# Designing a minibinder against a Lacticaseibacillus metal transporter

The target is a truncated Mg2+ and Co2+ transporter protein from Lacticaseibacillus, possibly just one domain of it.

Target sequence: MITCYQIQKQRNVQVATDDQANWIRVQSPLPQELQTLATKYGLPKTYVDAALDQHENARVEGLNPADDVPGLIVLRYPIEMTNEMGFRQFNTVPLTMILLADRVITVMDHPLQAFDDLAEQKLSPKPEEFALELLWRVLH

The starting binder, 65 residues long: NKIKKALDEIRRALRNGDLEKAKDAVKDLKKIIKEEADVNDADYQQIIFIGQIIAELLERFLANQ

Folding the sequences together gives this model.
Amino acid sequence: MITCYQIQKQRNVQVATDDQANWIRVQSPLPQELQTLATKYGLPKTYVDAALDQHENARVEGLNPADDVPGLIVLRYPIEMTNEMGFRQFNTVPLTMILLADRVITVMDHPLQAFDDLAEQKLSPKPEEFALELLWRVLH
Amino acid sequence: NKIKKALDEIRRALRNGDLEKAKDAVKDLKKIIKEEADVNDADYQQIIFIGQIIAELLERFLANQ
Repeated sequence: MITCYQIQKQRNVQVATDDQANWIRVQSPLPQELQTLATKYGLPKTYVDAALDQHENARVEGLNPADDVPGLIVLRYPIEMTNEMGFRQFNTVPLTMILLADRVITVMDHPLQAFDDLAEQKLSPKPEEFALELLWRVLH
Repeated sequence: NKIKKALDEIRRALRNGDLEKAKDAVKDLKKIIKEEADVNDADYQQIIFIGQIIAELLERFLANQ
């Protein structure tokens, strides 16, 4: 599922298409959904593979401007699940951020209320500042 | 915790639009990370990793001005 937001000075507005968005939220994507975005925005295949891989390690690529590629940040995010026996347990899922010049694509394999809450908060339309705020939330 | 304090200072500088203060705070963060690189604590190593990412993001941000 792809949800597009335009981050504005006072609020975040959900918009109809990714062309209008500076935050593209990708949740539990079909591989073709992510591949379509990758073709449109010129994303490296390794970024697509990383975003779809449940076992991807935490890492970064492309943050040096001399690399002339989109930025990639992959983190492991803990989530609470209920197992078959009814016990709560923590698993980790990848949280992938892809930084373009004027927008951020976030990819997550699992729905999170924290991302719904994030959509209601004041955010920066600048990709690096968006990523900084999200990283800060992961620390806390 | 030195890294979390340095990160707070960076966030504050960016919210105020003070790029020179943000640059200085990134330098301080890099120094702290270098001094703390060998700390034997797995949870602290995760904070160091995130701090390194943040320093790189700020350098990318400043290069795009």

The site on the target takes in a helical stretch from E128 to L139, strand residues including V60 and I73, and loop residues from G62 to V69. All structures and binding outcomes here are computed, not measured. Each candidate is compared with the baseline, the best design so far. The first baseline is the starting binder, which the modelling cannot place on the target with confidence.

## 1. Positions 57 and 58

L57->F and L58->W put aromatics in place of neighbouring leucines on the binder's third helix, neither of which has dependable contacts. The predicted effect is negative. The candidate has no reliable pose either, so there are no contacts to explain the drop, and the baseline stands.

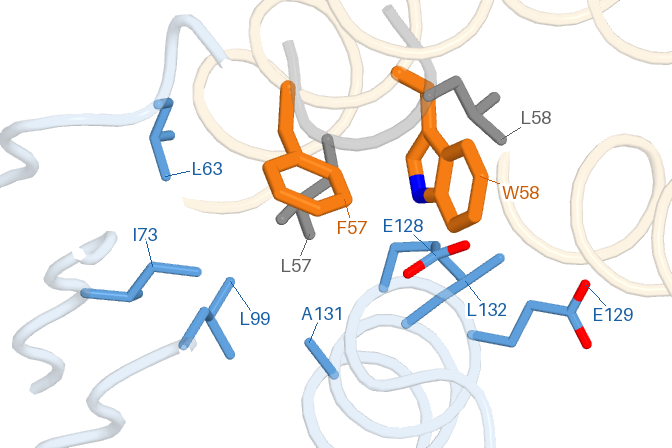
L57->F and L58->W near target I73, E128 and L132, with old side chains in gray, new ones in orange and target residues in blue. Each close-up shows one of several predicted models, with close polar atoms joined by dashes; a bond that most other predictions lack is treated as absent in the text.

## 2. Positions 53, 54 and 56

I53->T, I54->V and E56->V also fall on the third helix, again with no established contacts to lose. Here the predicted effect is positive, and all three enter the baseline.

The binder now docks confidently. Its T53 rests on target V60, I73 and L135, its V54 on L132 and L135, and its V56 on L63. Smaller side chains and the removal of a charge may let the helix settle against this nonpolar surface, though no single replacement can take the credit.

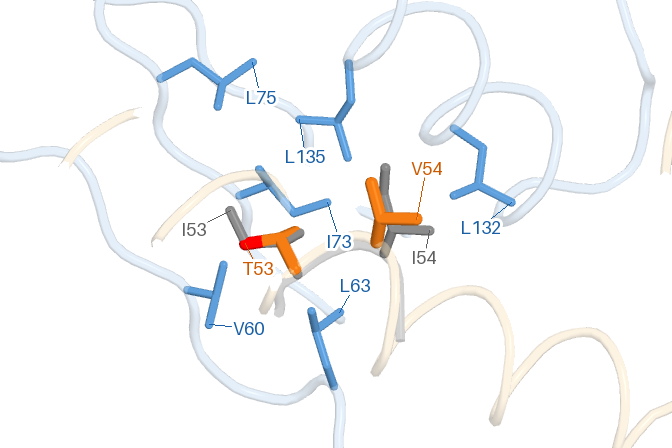
I53->T and I54->V with target V60, I73, L132 and L135.

## 3. Positions 7 and 60

The replacements are L7->E and R60->Y. On the binder's first helix, L7 lies against target W136 and L139. On the third, R60 forms a salt bridge with target E128 and hydrogen-bonds to the backbone of G62 and L63.

The predicted effect is strongly negative, and the candidate is dropped. The pose becomes uncertain, perhaps because a carboxylate is poorly suited to the W136 and L139 surface, or because a rigid ring fits badly beside the loop.

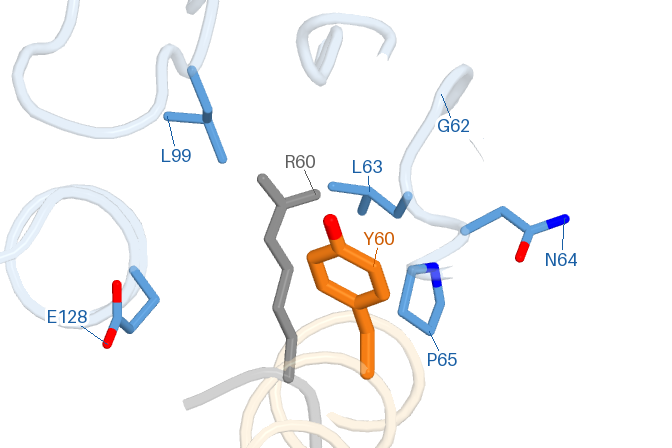
R60->Y beside target G62, L63 and E128.

## 4. Positions 4, 46 and 53

This candidate combines K4->W, Q46->S and T53->M. Binder K4 grazes target L139, Q46 hydrogen-bonds to the backbone of target R76, and T53 sits on V60, I73 and L135.

Together they have a large negative predicted effect and are not kept. No dependable pose remains. Methionine may crowd the space that threonine fills, but the three changes cannot be separated here.

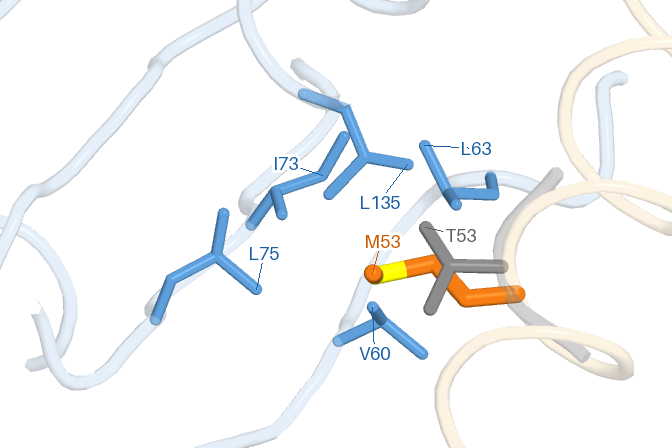
T53->M among target V60, I73 and L135.

## 5. Position 58

L58->K replaces a third-helix leucine that contacts target L132. The predicted effect is sharply negative, so leucine stays. This change alone costs the binder its confident placement, probably because it brings a charge against a hydrophobic side chain.

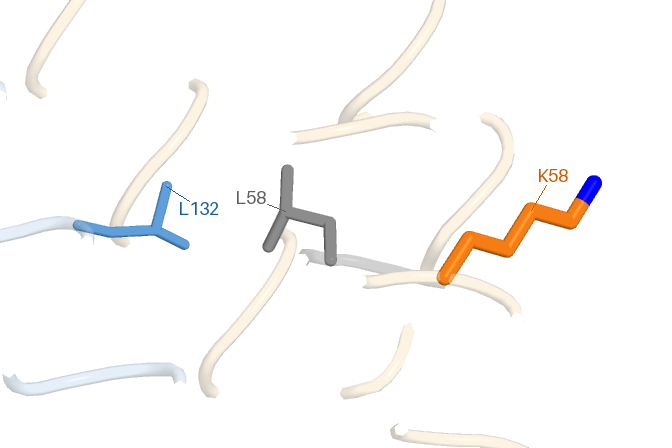
L58->K next to target L132.

## 6. Position 56

V56->L lengthens the binder side chain resting on L63 in the target's loop. The predicted effect is neutral, and the baseline keeps valine. Leucine makes the same contact, which suggests that either aliphatic residue will serve.

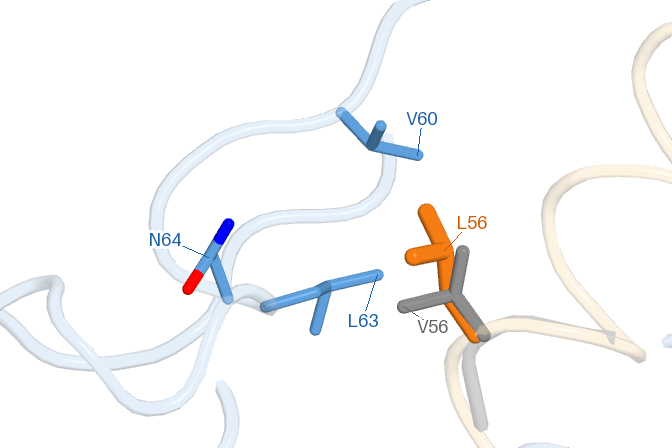
V56->L with target V60, L63 and N64.

## 7. Positions 7 and 64

L7->I alters the binder leucine on target W136 and L139, while N64->K replaces a third-helix asparagine that only brushes target E128. The pair has a strongly positive predicted effect and becomes the baseline.

Binder I7 retains the L139 contact, and K64 lies against target E128 and forms a salt bridge with it. Binder R60 also shifts along the target's loop, trading its hydrogen bond to the G62 backbone for one to the N64 backbone. The new charge pair is an appealing explanation, but the lysine is not tested alone.

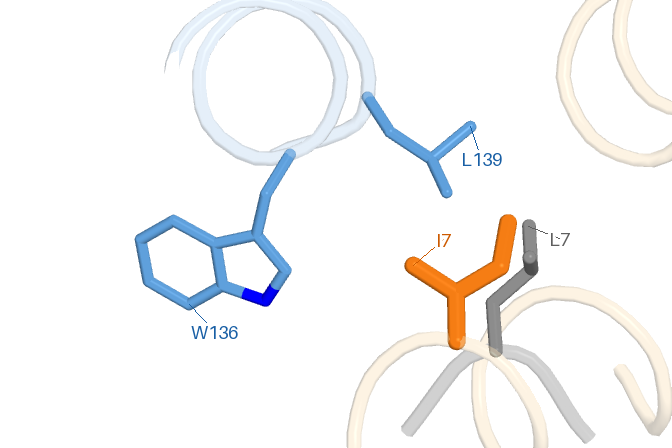
L7->I with target W136 and L139.

## 8. Position 15

R15->S shortens a first-helix arginine in mixed surroundings: it pairs with target E133 but also approaches the like charge of target K122. The predicted effect is negative, and arginine is retained. Serine makes no lasting contact, so the salt bridge seems to be worth more than any repulsion it brings.

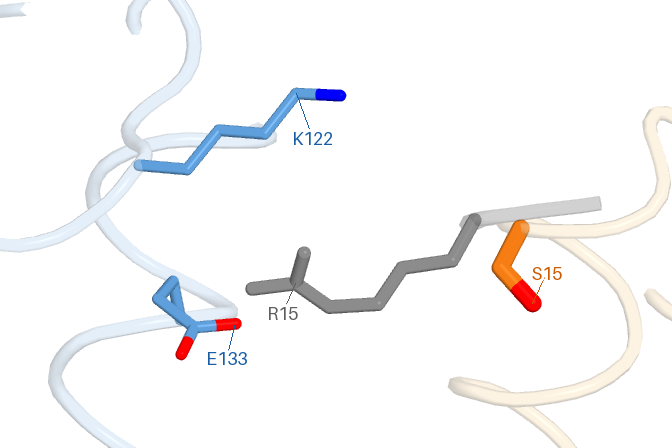
R15->S with target K122 and E133.

## 9. Positions 14 and 61

Next come L14->V and F61->W. Binder L14, on the first helix, makes glancing contact with target E129 and L132, while F61, on the third, leans on K126 and E129.

The predicted effect is positive, and both are carried forward. Binder V14 sits more firmly on target E129 and L132, and W61 covers E128 and E129 and hydrogen-bonds to E129. Binder I10 gains contact with target L132 as L57 loses it. Tryptophan offers both a broad face and an NH donor, which plausibly suits this acidic spot, though valine may share in the gain.

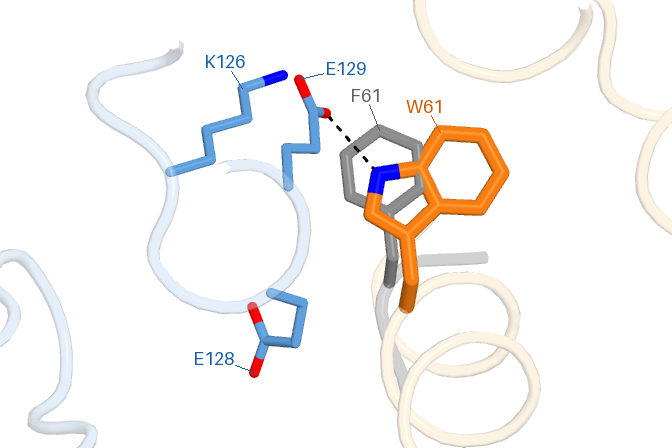
F61->W with target K126, E128 and E129.

## 10. Positions 11, 60 and 61

R11->W, R60->I and W61->S arrive together. On the first helix, binder R11 pairs with target E133 and lies on W136, close to the like charge of R137. Binder R60 links target E128 to the loop backbone, and W61 covers E128 and E129.

For this trio the predicted effect is heavily negative, and the baseline holds. Binder W11 still touches target W136 and hydrogen-bonds to E133, I60 contacts L63, P65 and E128, and S61 hydrogen-bonds to E129. Yet the salt bridges at 11 and 60 are gone, as is the packing at 61, and the first helix loses contacts with target L132 and L139. These losses may compound one another.

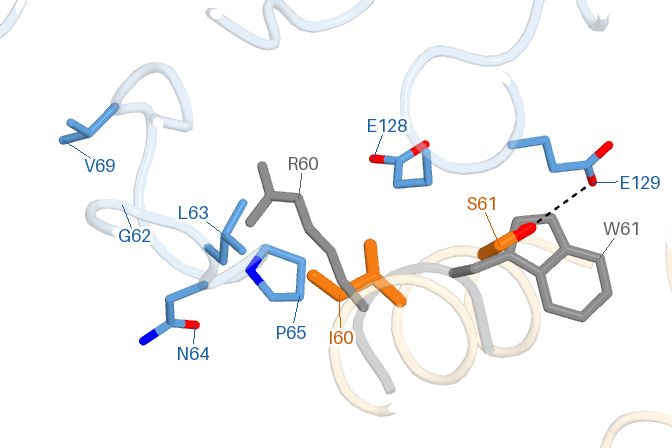
R60->I and W61->S with target L63, P65, E128 and E129.

## 11. Positions 4, 10 and 59

The replacements are K4->L, I10->V and E59->D. Binder K4 contacts target L139, I10 contacts L132, and E59 just reaches P65. The predicted effect is negligible, so none is adopted. Each new residue keeps its predecessor's partner, which may be why little changes, even though binder R60 gives up some backbone hydrogen bonds.

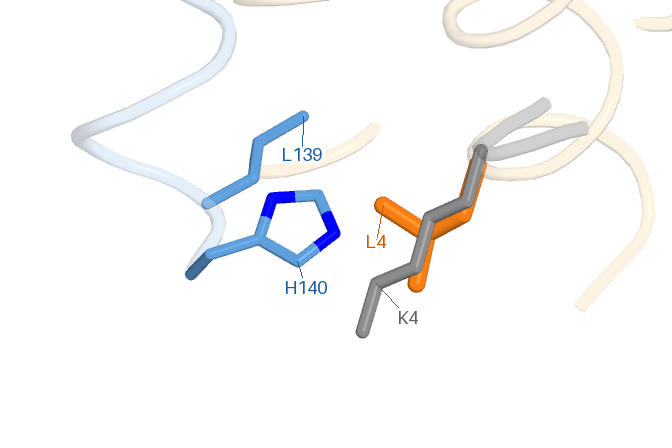
K4->L beside target L139 and H140.

## 12. Positions 11 and 46

R11->V removes the binder arginine on target E133 and W136, and Q46->R replaces the glutamine bonded to the backbone of target R76. The predicted effect is neutral, leaving the baseline as it is.

Binder V11 lies on target L132 and W136, and R46 contacts P78. Nonpolar packing, with relief from the nearby charge of target R137, may offset the lost polar interactions.

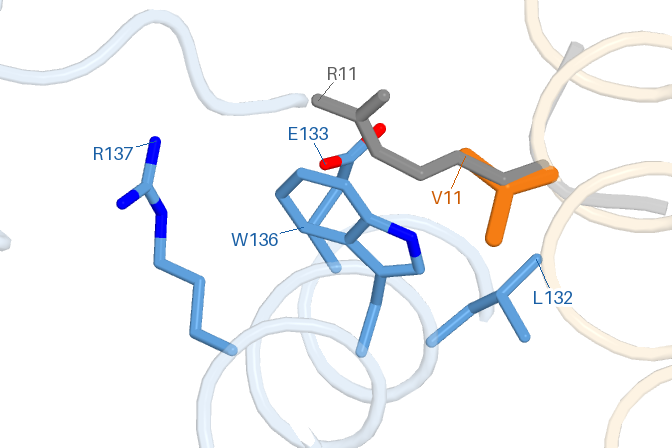
R11->V with target L132, E133, W136 and R137.

## 13. Position 8

D8->G strips away a first-helix side chain that hydrogen-bonds to target W136 and H140. There is essentially no predicted effect, and aspartate stays. Glycine hardly reaches W136, so those bonds appear to add little, perhaps because water is an equally good partner.

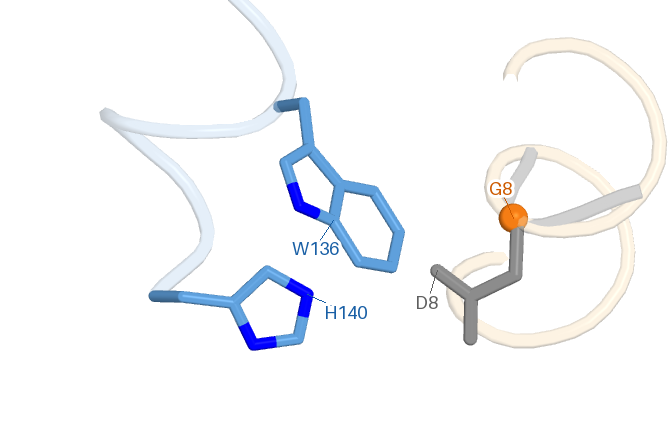
D8->G with target W136 and H140.

## 14. Positions 10 and 11

I10->L changes the binder residue on target L132, and R11->A trims the arginine on E133 and W136. Their predicted effect is negative, and they are set aside.

Binder L10 keeps its contact, but A11 only skims target L132 and W136, and binder K4 loses L139. Alanine may be too small to make up for the salt bridge as valine seemed to, although the leucine could also contribute.

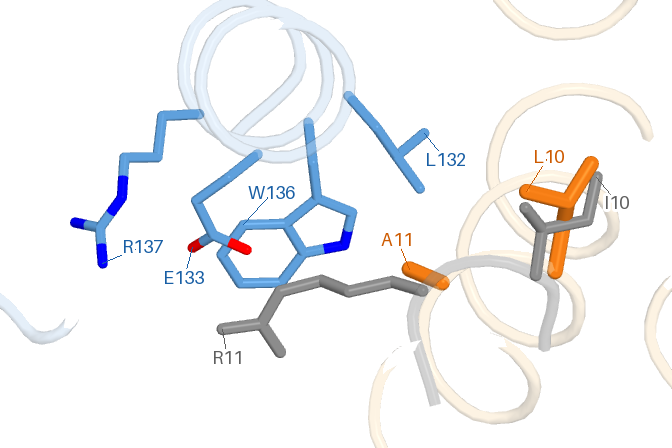
R11->A and I10->L with target L132, E133 and W136.

## 15. Positions 10 and 58

I10->L is now paired with L58->P, and both original binder residues contact target L132. The predicted effect is strongly negative, so the baseline is unchanged.

Binder L10 still reaches target L132, but P58 makes no stable contact. Binder L57 slips off target I73, and R60 loses hydrogen bonds to the loop. Proline, which lacks a backbone NH, probably distorts the third helix.

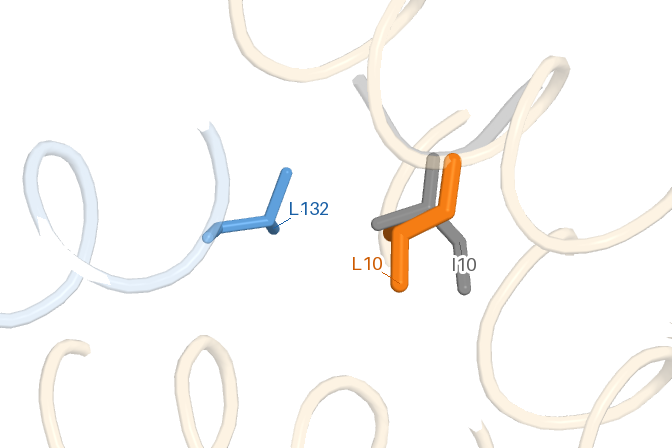
I10->L next to target L132.

## 16. Positions 47, 56 and 57

I47->V, V56->I and L57->K all lie on the third helix. Binder I47 touches target L139, V56 touches L63, and L57 nestles among I73, E128 and A131.

A large negative predicted effect rules this candidate out, and its pose is no longer reliable. The first two replacements are conservative, so the likeliest cause is the lysine's charge beside target I73 and A131, despite the nearby glutamate.

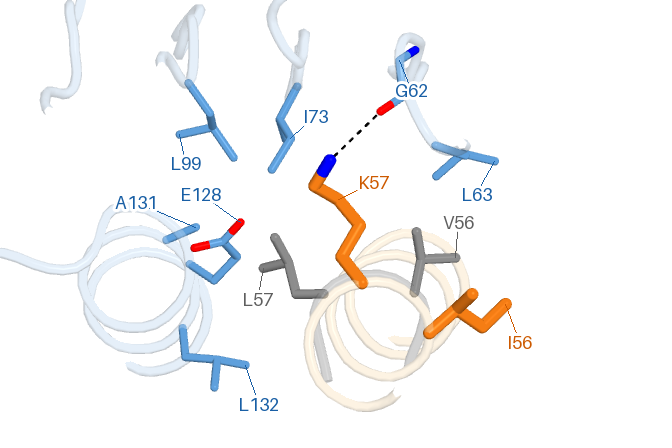
L57->K and V56->I with target L63, I73, E128 and A131.

## 17. Position 4

K4->W, this time alone, replaces the first-helix lysine lying on target L139. The predicted effect is positive, and tryptophan joins the baseline.

Binder W4 spans target W136, L139 and H140. The rest of the helix adjusts: I7 and I10 lose contact with target L139 and L132 respectively, while R11 gains L132. The broad ring probably covers this patch better than lysine or leucine does. The result also suggests that the loss in candidate 4 came from Q46->S or T53->M.

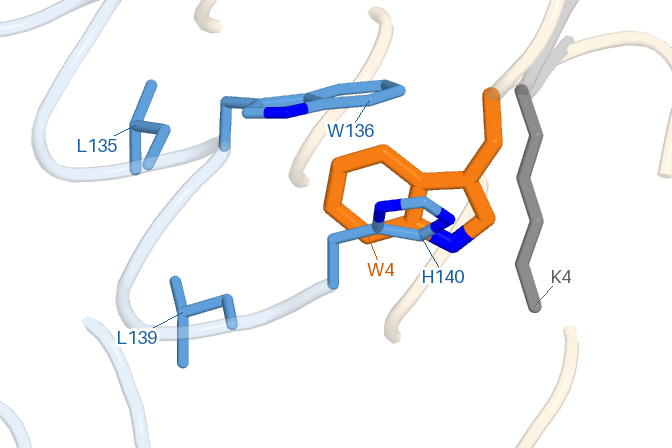
K4->W with target W136, L139 and H140.

## 18. Position 60

R60->I replaces the binder arginine that contacts target L63, pairs with E128 and hydrogen-bonds to the backbone of N64 and D67. The predicted effect is neutral, and arginine remains.

Binder I60 lies against target L63, N64, P65, D68 and E128, while binder K64 gains a salt bridge with target D68. These contacts may compensate for those lost, and they suggest that R60->I alone does not account for the result in candidate 10.

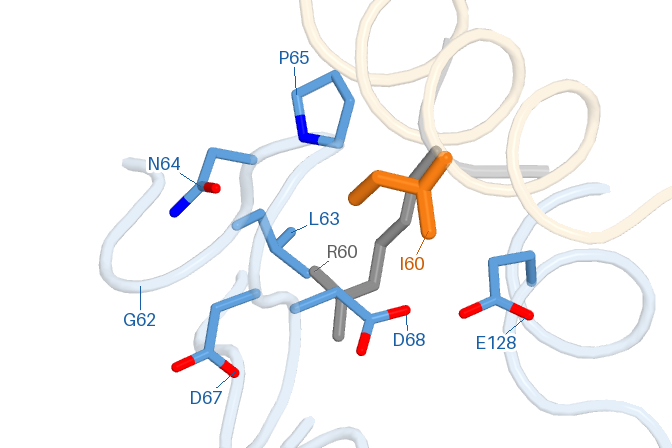
R60->I with target L63, N64, P65, D68 and E128.

## The final design

Candidate 17 is the best overall, with a confident modelled interface and a large predicted gain over the start. It carries K4->W, L7->I, L14->V, I53->T, I54->V, E56->V, F61->W and N64->K.

Final sequence: NKIWKAIDEIRRAVRNGDLEKAKDAVKDLKKIIKEEADVNDADYQQIIFIGQTVAVLLERWLAKQ

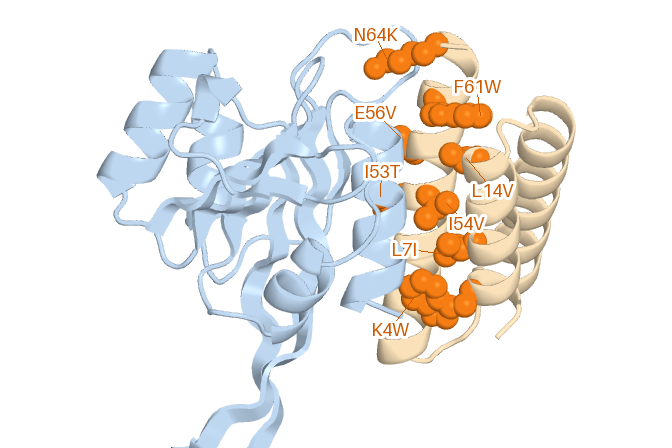
The final complex, with the target in pale blue, the binder in pale orange and side chains that differ from the start as orange spheres.

## What this target wants

The predictions favor an intact third helix with a largely nonpolar face. Binder F49 covers target A58, R59, V60 and L75, and I50 meets L139, though neither is varied here. Compact T53 and V54 sit on target V60, I73 and L132, valine or leucine at 56 meets L63, and leucine is the preferred residue at 57 and 58.

Toward the end of that helix, they favor side chains that complement target E128 and E129: tryptophan at 61 and lysine at 64, each introduced alongside another replacement. Position 60 accepts arginine or isoleucine.

On the first helix, the models prefer tryptophan at 4 and an aliphatic residue at 7 for the patch around target W136, valine at 14 near E129, and arginine at 15 for E133. Position 11 appears to need enough bulk to pack on target W136, as arginine or valine does, while the side chain at 8 looks dispensable.

The predictions argue most directly against lysine at 58 and serine at 15. On the less certain evidence of combined replacements, they also disfavor charge at 7 or 57, proline at 58, methionine at 53, tyrosine at 60, aromatics at 57 and 58, and very small residues at 11 or 61.